User: The target is a LysR family transcriptional regulator from Candidatus Vesicomyosocius, possibly just one domain of it. Its site sets aromatic and aliphatic side chains among glutamines and other polar groups. How does a minibinder cover the greasy parts while satisfying their polar neighbours?

Target: MINFTLKQLYSFEAVIRLSSFTKASKELNITQPAVYMQIQQLQKNIGSDLVNIKGKSIHPTFIGNKLYQTCLKVINKLEQTKSDIEKTLNLNSRHI

Starting binder: MSIADQIRLAISEAQSGMDAKPELVKRLFARKNELEEEFPGDEAADKEIERLMRKIQKLLNGPASPEDIVDNLEEELAKEEQ

Predicted complex (target, then binder):
Amino acid sequence: MINFTLKQLYSFEAVIRLSSFTKASKELNITQPAVYMQIQQLQKNIGSDLVNIKGKSIHPTFIGNKLYQTCLKVINKLEQTKSDIEKTLNLNSRHI
Amino acid sequence: MSIADQIRLAISEAQSGMDAKPELVKRLFARKNELEEEFPGDEAADKEIERLMRKIQKLLNGPASPEDIVDNLEEELAKEEQ
Repeated sequence: MINFTLKQLYSFEAVIRLSSFTKASKELNITQPAVYMQIQQLQKNIGSDLVNIKGKSIHPTFIGNKLYQTCLKVINKLEQTKSDIEKTLNLNSRHI
Repeated sequence: MSIADQIRLAISEAQSGMDAKPELVKRLFARKNELEEEFPGDEAADKEIERLMRKIQKLLNGPASPEDIVDNLEEELAKEEQ
């Protein structure tokens, strides 16, 4: 049932937070069209528009804002888990 | 190459069975970036950038079916030629 990827979530979160495809693409180290494609696939998978472009700035839709809040929680949990794993691996390499 | 020419190319690509949206979007972003770099703060360039961003949004939120993609692109081409 959930059929969107972490790459899609990271791309969407960066675009909303930075209000810019350009800034998001630089932070993620991918091209602007690649960021666009991730958001396009995410919108297709959700079944709703997630962003509004007004002038040069980017704002979430109502549904986009709900997803953005969830993206923050998911990303924070994954980054915390990554940190915990790295600590565990560092402890294991000390025993070698 | 004008935006109208780029849309005509995308229509031809879609009619040939190619996925026309990614290449058109790439070209639109390239033009936006060129304007930002060459004409920072310029009022006419800023208006064109906003126009390009509106087209990017319409492609982002537009239909996915091949038939509807061509129709959508023809609508955008007509706007360029008004």

Model: The starting design lays its second and third helices against the site, mixing nonpolar packing with hydrogen bonds. Every structure and outcome here is a prediction, with no measured affinity behind it.

User: Binder Q15, in helix 1, has no steady target contact. What does Q15R do to binding strength?

Model: Predicted binding is essentially unaffected. Arginine finds no partner either, and although binder P22 slips off target M37, that seems to matter little. The starting design stays.

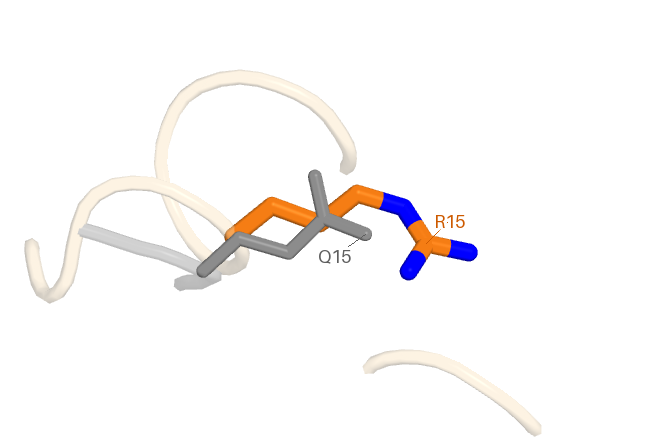
Q15R, with the old side chain gray and the new one orange; target residues, blue in these close-ups, are too distant to appear. Here and below, any dashes link polar atoms that lie close in one sampled model; some don't hold up in repeat predictions, and the text doesn't count them.

User: In helix 2, binder F29 packs against target F21, Q32, P33 and Y36. In helix 3, N61 hydrogen-bonds to target Q43 and rests on D49. Is F29Q with N61W better, worse or equivalent?

Model: Far worse, by prediction, with no reliable bound arrangement. Losing a ring from a largely nonpolar patch could explain it, as could crowding a polar spot with tryptophan.

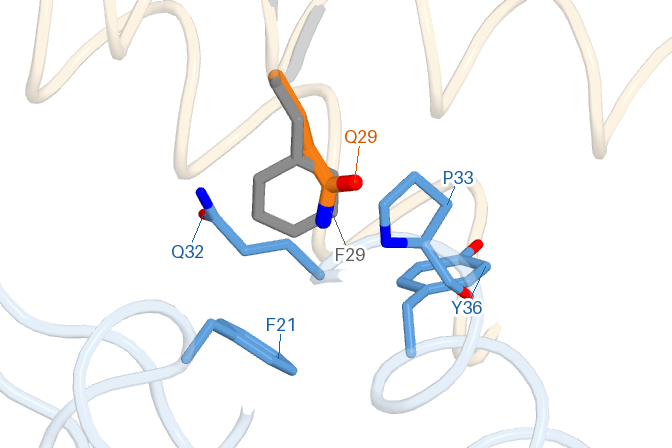
F29Q laid onto the earlier design's pose, with target F21, Q32, P33 and Y36.

User: Binder L60, in helix 3, lies against target Y36, I39, Q40 and Q43, and its backbone hydrogen-bonds to Y36. Tighter or looser after L60N?

Model: Much looser, as modelled, and the binder's placement becomes uncertain. Asparagine is near leucine in size but polar, so this hollow probably needs a hydrophobic filling.

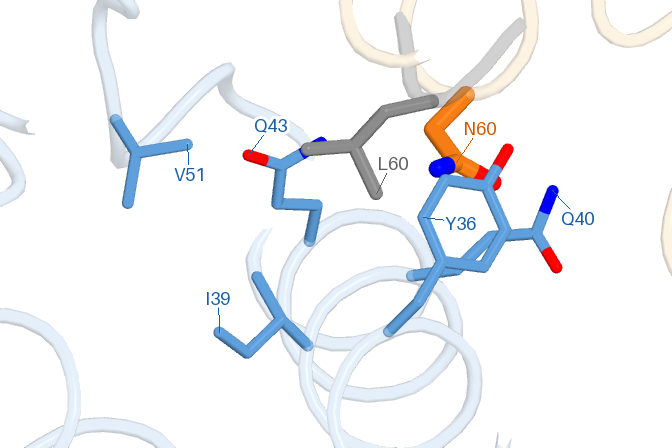
L60N laid onto the earlier design's pose, with target Y36, I39, Q40, Q43 and V51.

User: Binder S16, in helix 1, makes no lasting contact with the target. Is binding impaired by S16A?

Model: Not at all; predicted binding is enhanced, making this the best design so far. Alanine also stays clear of the target, and binder P22 leaves target M37, so the contacts don't explain the gain. Alanine's stronger helix preference may steady the fold.

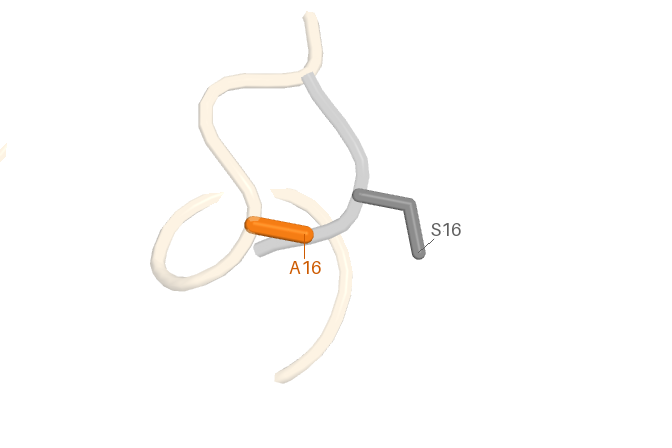
S16A, with no target residue near enough to draw.

User: In helix 3, binder E50 packs against target G55, while Q57 lies on target N52 and I53 and hydrogen-bonds to the I53 backbone. E50Y with Q57W: keep or toss?

Model: Toss; predicted binding worsens sharply, and no convincing complex emerges. The aromatic rings may be too bulky beside the target's strand and loop, though either mutation could be responsible.

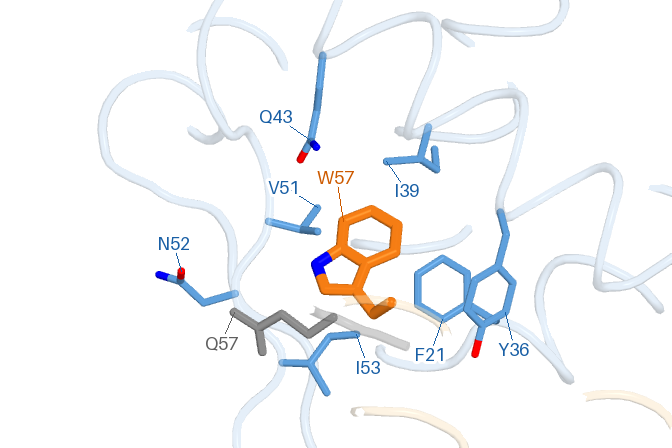
Q57W, with target F21, Y36, I39, Q43, V51, N52 and I53.

User: Binder F29 still sits against target F21, Q32, P33 and Y36. Would F29P bind less well than the best design so far?

Model: Yes, far less well in the prediction, with no dependable docking. Proline removes the aromatic surface and probably also distorts helix 2, since it lacks a backbone NH.

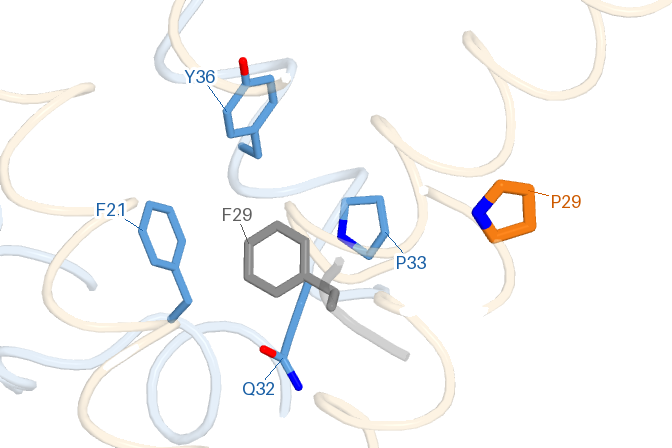
F29P laid onto the earlier design's pose, with target F21, Q32, P33 and Y36.

User: Binder E13, in helix 1, has no steady partner on the target, while Q57 meets target N52 and I53. What is the impact of E13K with Q57G?

Model: Predicted binding strength increases, and both mutations carry forward. K13 makes no steady contact, and G57 only grazes target I53, giving up the hydrogen bond. The glutamine is evidently dispensable here. Relieved crowding or a better charge balance might help, but neither mutation can be credited alone.

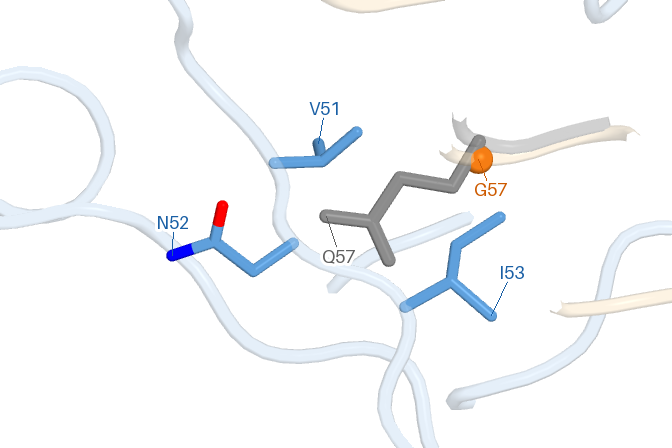
Q57G, with target V51, N52 and I53.

User: Binder F39 sits in a loop, without a steady target contact. How does F39Y rate?

Model: Equivalent, as computed. Tyrosine also stays off the target, so its hydroxyl presumably has little to offer. F39 remains.

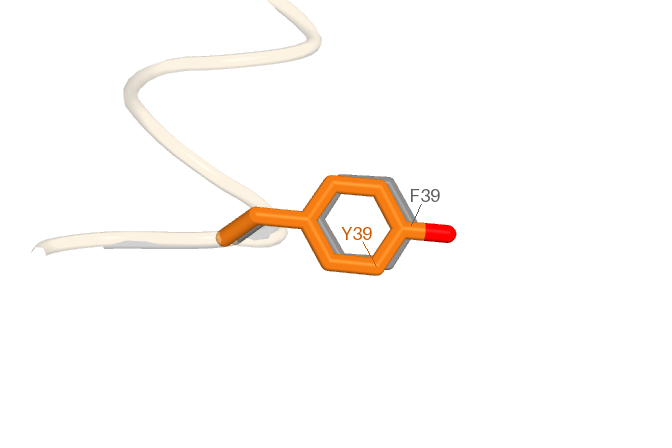
F39Y, with no target residue within drawing distance.

User: In helix 2, binder K21 brushes target Y36 and Q40, and binder E36 brushes target T22. Does K21P with E36R tighten or loosen binding?

Model: It is predicted to loosen greatly, leaving no trustworthy binding mode. Such light contacts don't explain so large a loss. Proline may disturb the helix, or the charge reversal may be unfavorable.

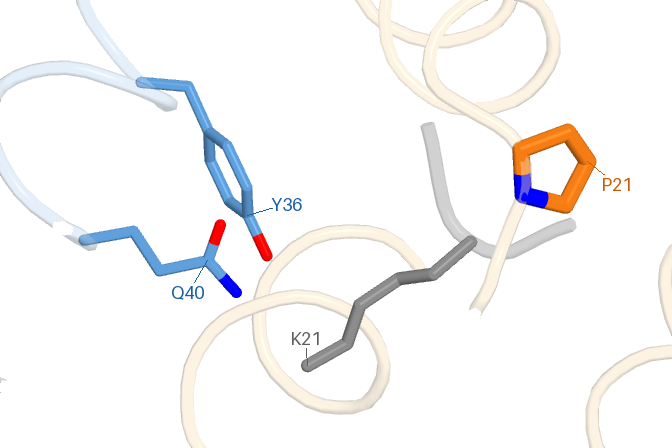
K21P laid onto the earlier design's pose, with target Y36 and Q40.

User: Does F29L, replacing the binder's ring against target F21, Q32, P33 and Y36, impair binding?

Model: Yes, severely, in the model. Leucine still packs against target Q32 and P33 but loses F21 and Y36, and binder K32 drops a hydrogen bond to target Q32. Hydrophobicity alone seems insufficient: reaching the target's aromatics probably takes a broad ring.

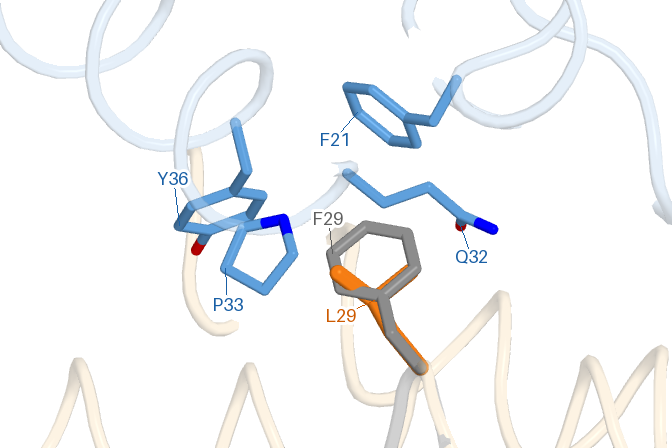
F29L, with target F21, Q32, P33 and Y36.

User: Binder K21 only skims target Y36 and Q40, and K26, also in helix 2, packs against target P33. Keep or toss K21E with K26A?

Model: Keep; predicted binding improves, giving a new best design so far. E21 hydrogen-bonds to target Y36 and Q40, while A26 hardly reaches P33. Binder L60 gains packing with target V51, and binder K32 loses its bond to target Q32. A carboxylate suits the tyrosine hydroxyl and glutamine amide as an acceptor, although the alanine may contribute too.

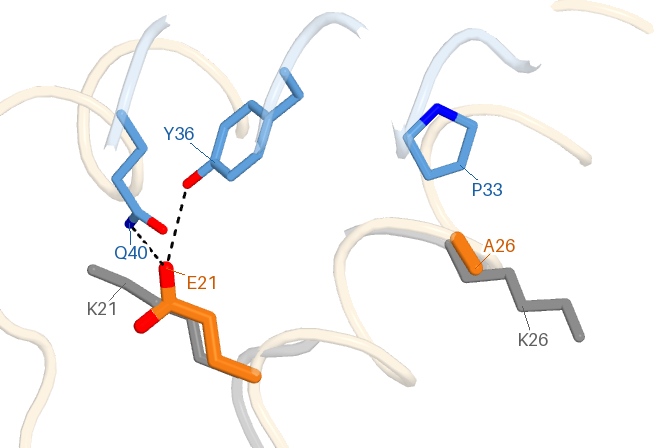
K21E and K26A, with target P33, Y36 and Q40.

User: Binder F29 covers target F21, Q32, P33 and Y36, and the backbone of L59, in helix 3, hydrogen-bonds to target Y36. Would F29T with L59V bind less well?

Model: Yes, it is expected to bind much less well. T29 merely skims target T22 and Q32, and V59 loses the bond to Y36. Binder E21 and P22 now pack against target Y36, but binder M53 leaves target F21. Binder N33 switches from target Q32 to T22, which binder K32 releases. Losing the ring again is a likely cause, though valine's poor helix preference could add to it.

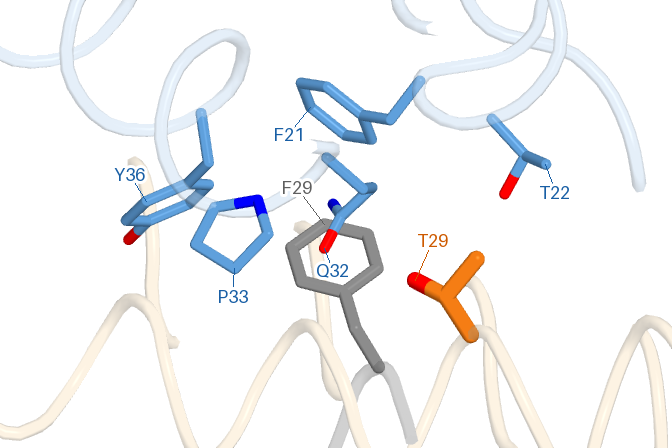
F29T, with target F21, T22, Q32, P33 and Y36.

User: Binder L60 now nestles among target Y36, I39, Q40 and V51, with backbone hydrogen bonds to Y36 and Q43. Is L60G better, worse or equivalent?

Model: Predicted to be far worse. Glycine keeps the backbone bond to target Y36, and binder I56 gains one, but the leucine's packing vanishes. Binder E21 loses its bonds to target Y36 and Q40, and binder N61 its bond to Q43. The leucine appears to hold its neighbours in register.

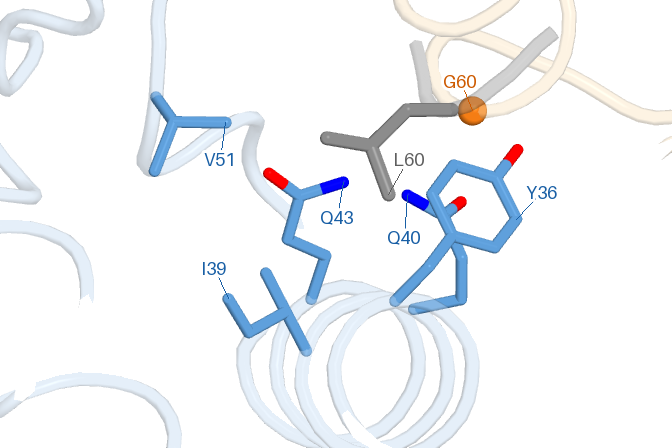
L60G, with target Y36, I39, Q40, Q43 and V51.

User: Binder K32, in helix 2, hydrogen-bonds to target T22, while K47, in helix 3, has no steady contact. Tighter or looser with K32I and K47A?

Model: Neither, really, by prediction, so both lysines stay. Neither replacement engages the target, and binder L60 loses touch with target V51. The T22 bond seems expendable, perhaps because water competes for it.

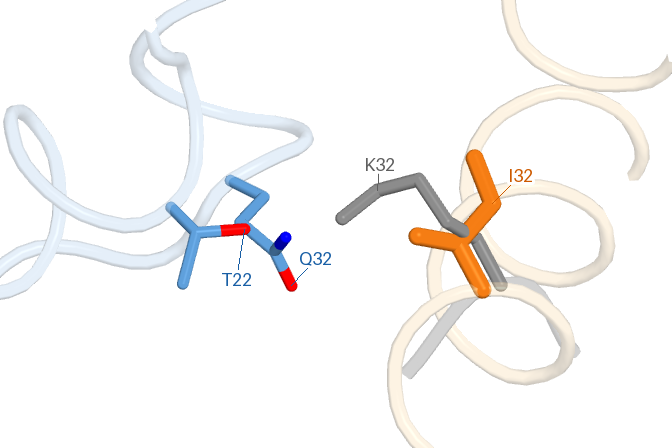
K32I, with target T22 and Q32.

User: Binder E21 hydrogen-bonds to target Y36 and Q40. Is binding impaired by E21M?

Model: Yes, predicted binding is impaired, and E21 stays. Methionine has similar reach but is a poor acceptor, and it only brushes those residues. This single mutation supports a real role for the glutamate's hydrogen bonds.

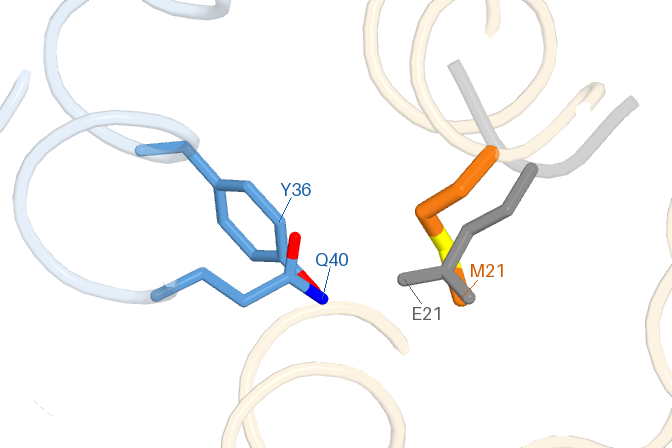
E21M, with target Y36 and Q40.

User: Binder E21 bonds to target Y36 and Q40, and I56, in helix 3, packs against that same tyrosine. E21K with I56E: keep or toss?

Model: Toss; modelled binding worsens greatly. K21 just grazes target M37 and Q40, and E56 trades packing on Y36 for a backbone hydrogen bond. Binder A26 gains target P33, and binder M53 shifts from target F21 toward K56. Binder K32 and L59 lose their bonds to target T22 and Y36. Removing an acceptor and putting charge against the tyrosine ring may both hurt.

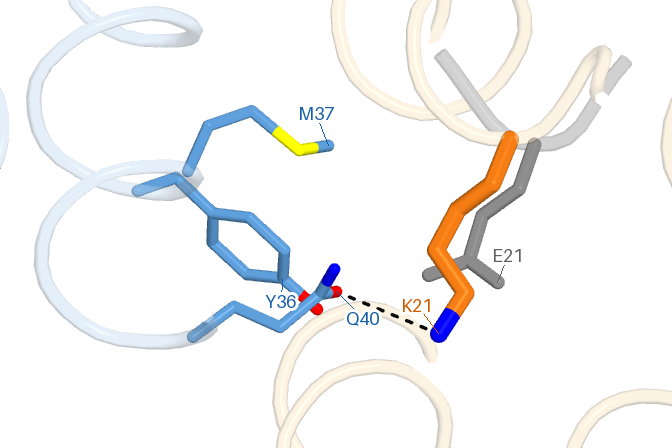
E21K, with target Y36, M37 and Q40.

User: Which design comes out best overall?

Model: The one carrying E13K, S16A, K21E, K26A and Q57G. It is predicted to bind far better than the start, with a confidently modelled interface.

Final binder: MSIADQIRLAISKAQAGMDAEPELVARLFARKNELEEEFPGDEAADKEIERLMRKIGKLLNGPASPEDIVDNLEEELAKEEQ

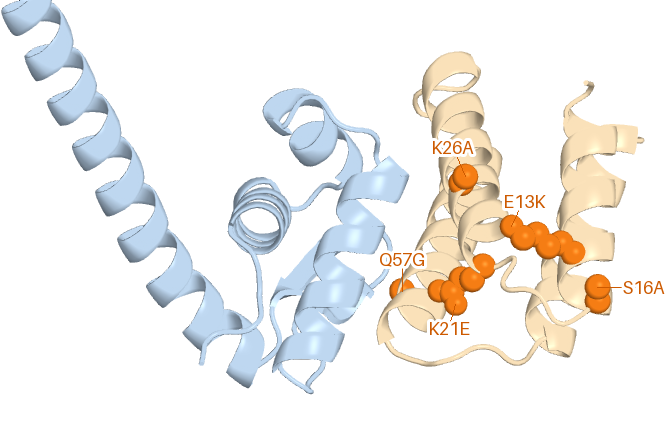
The whole final complex, with the target pale blue, the binder pale orange and side chains that differ from the start as orange spheres.

User: So what does this target want from a binder?

Model: The predictions favor two hydrophobic anchors: phenylalanine at binder position 29, spanning target F21, Q32, P33 and Y36, and leucine at 60, among target Y36, I39, Q40 and V51. They also favor an acceptor, glutamate, at binder position 21, facing target Y36 and Q40.

Around these, binder V25 and I56 cover target Y36, and binder M53 meets target F21 and I53. Binder N33 and N61 hydrogen-bond to target Q32 and Q43, and binder D46 forms a salt bridge with target K56. None of these supporting residues is tested alone. Small side chains are tolerated at binder positions 26 and 57, and alanine is favored at 16, away from the interface.

The predictions argue against shrinking either anchor or making it polar. Proline in helix 2, bulky aromatics at binder positions 50, 57 and 61, and charge at 56 also look risky, though most of that evidence comes from paired mutations.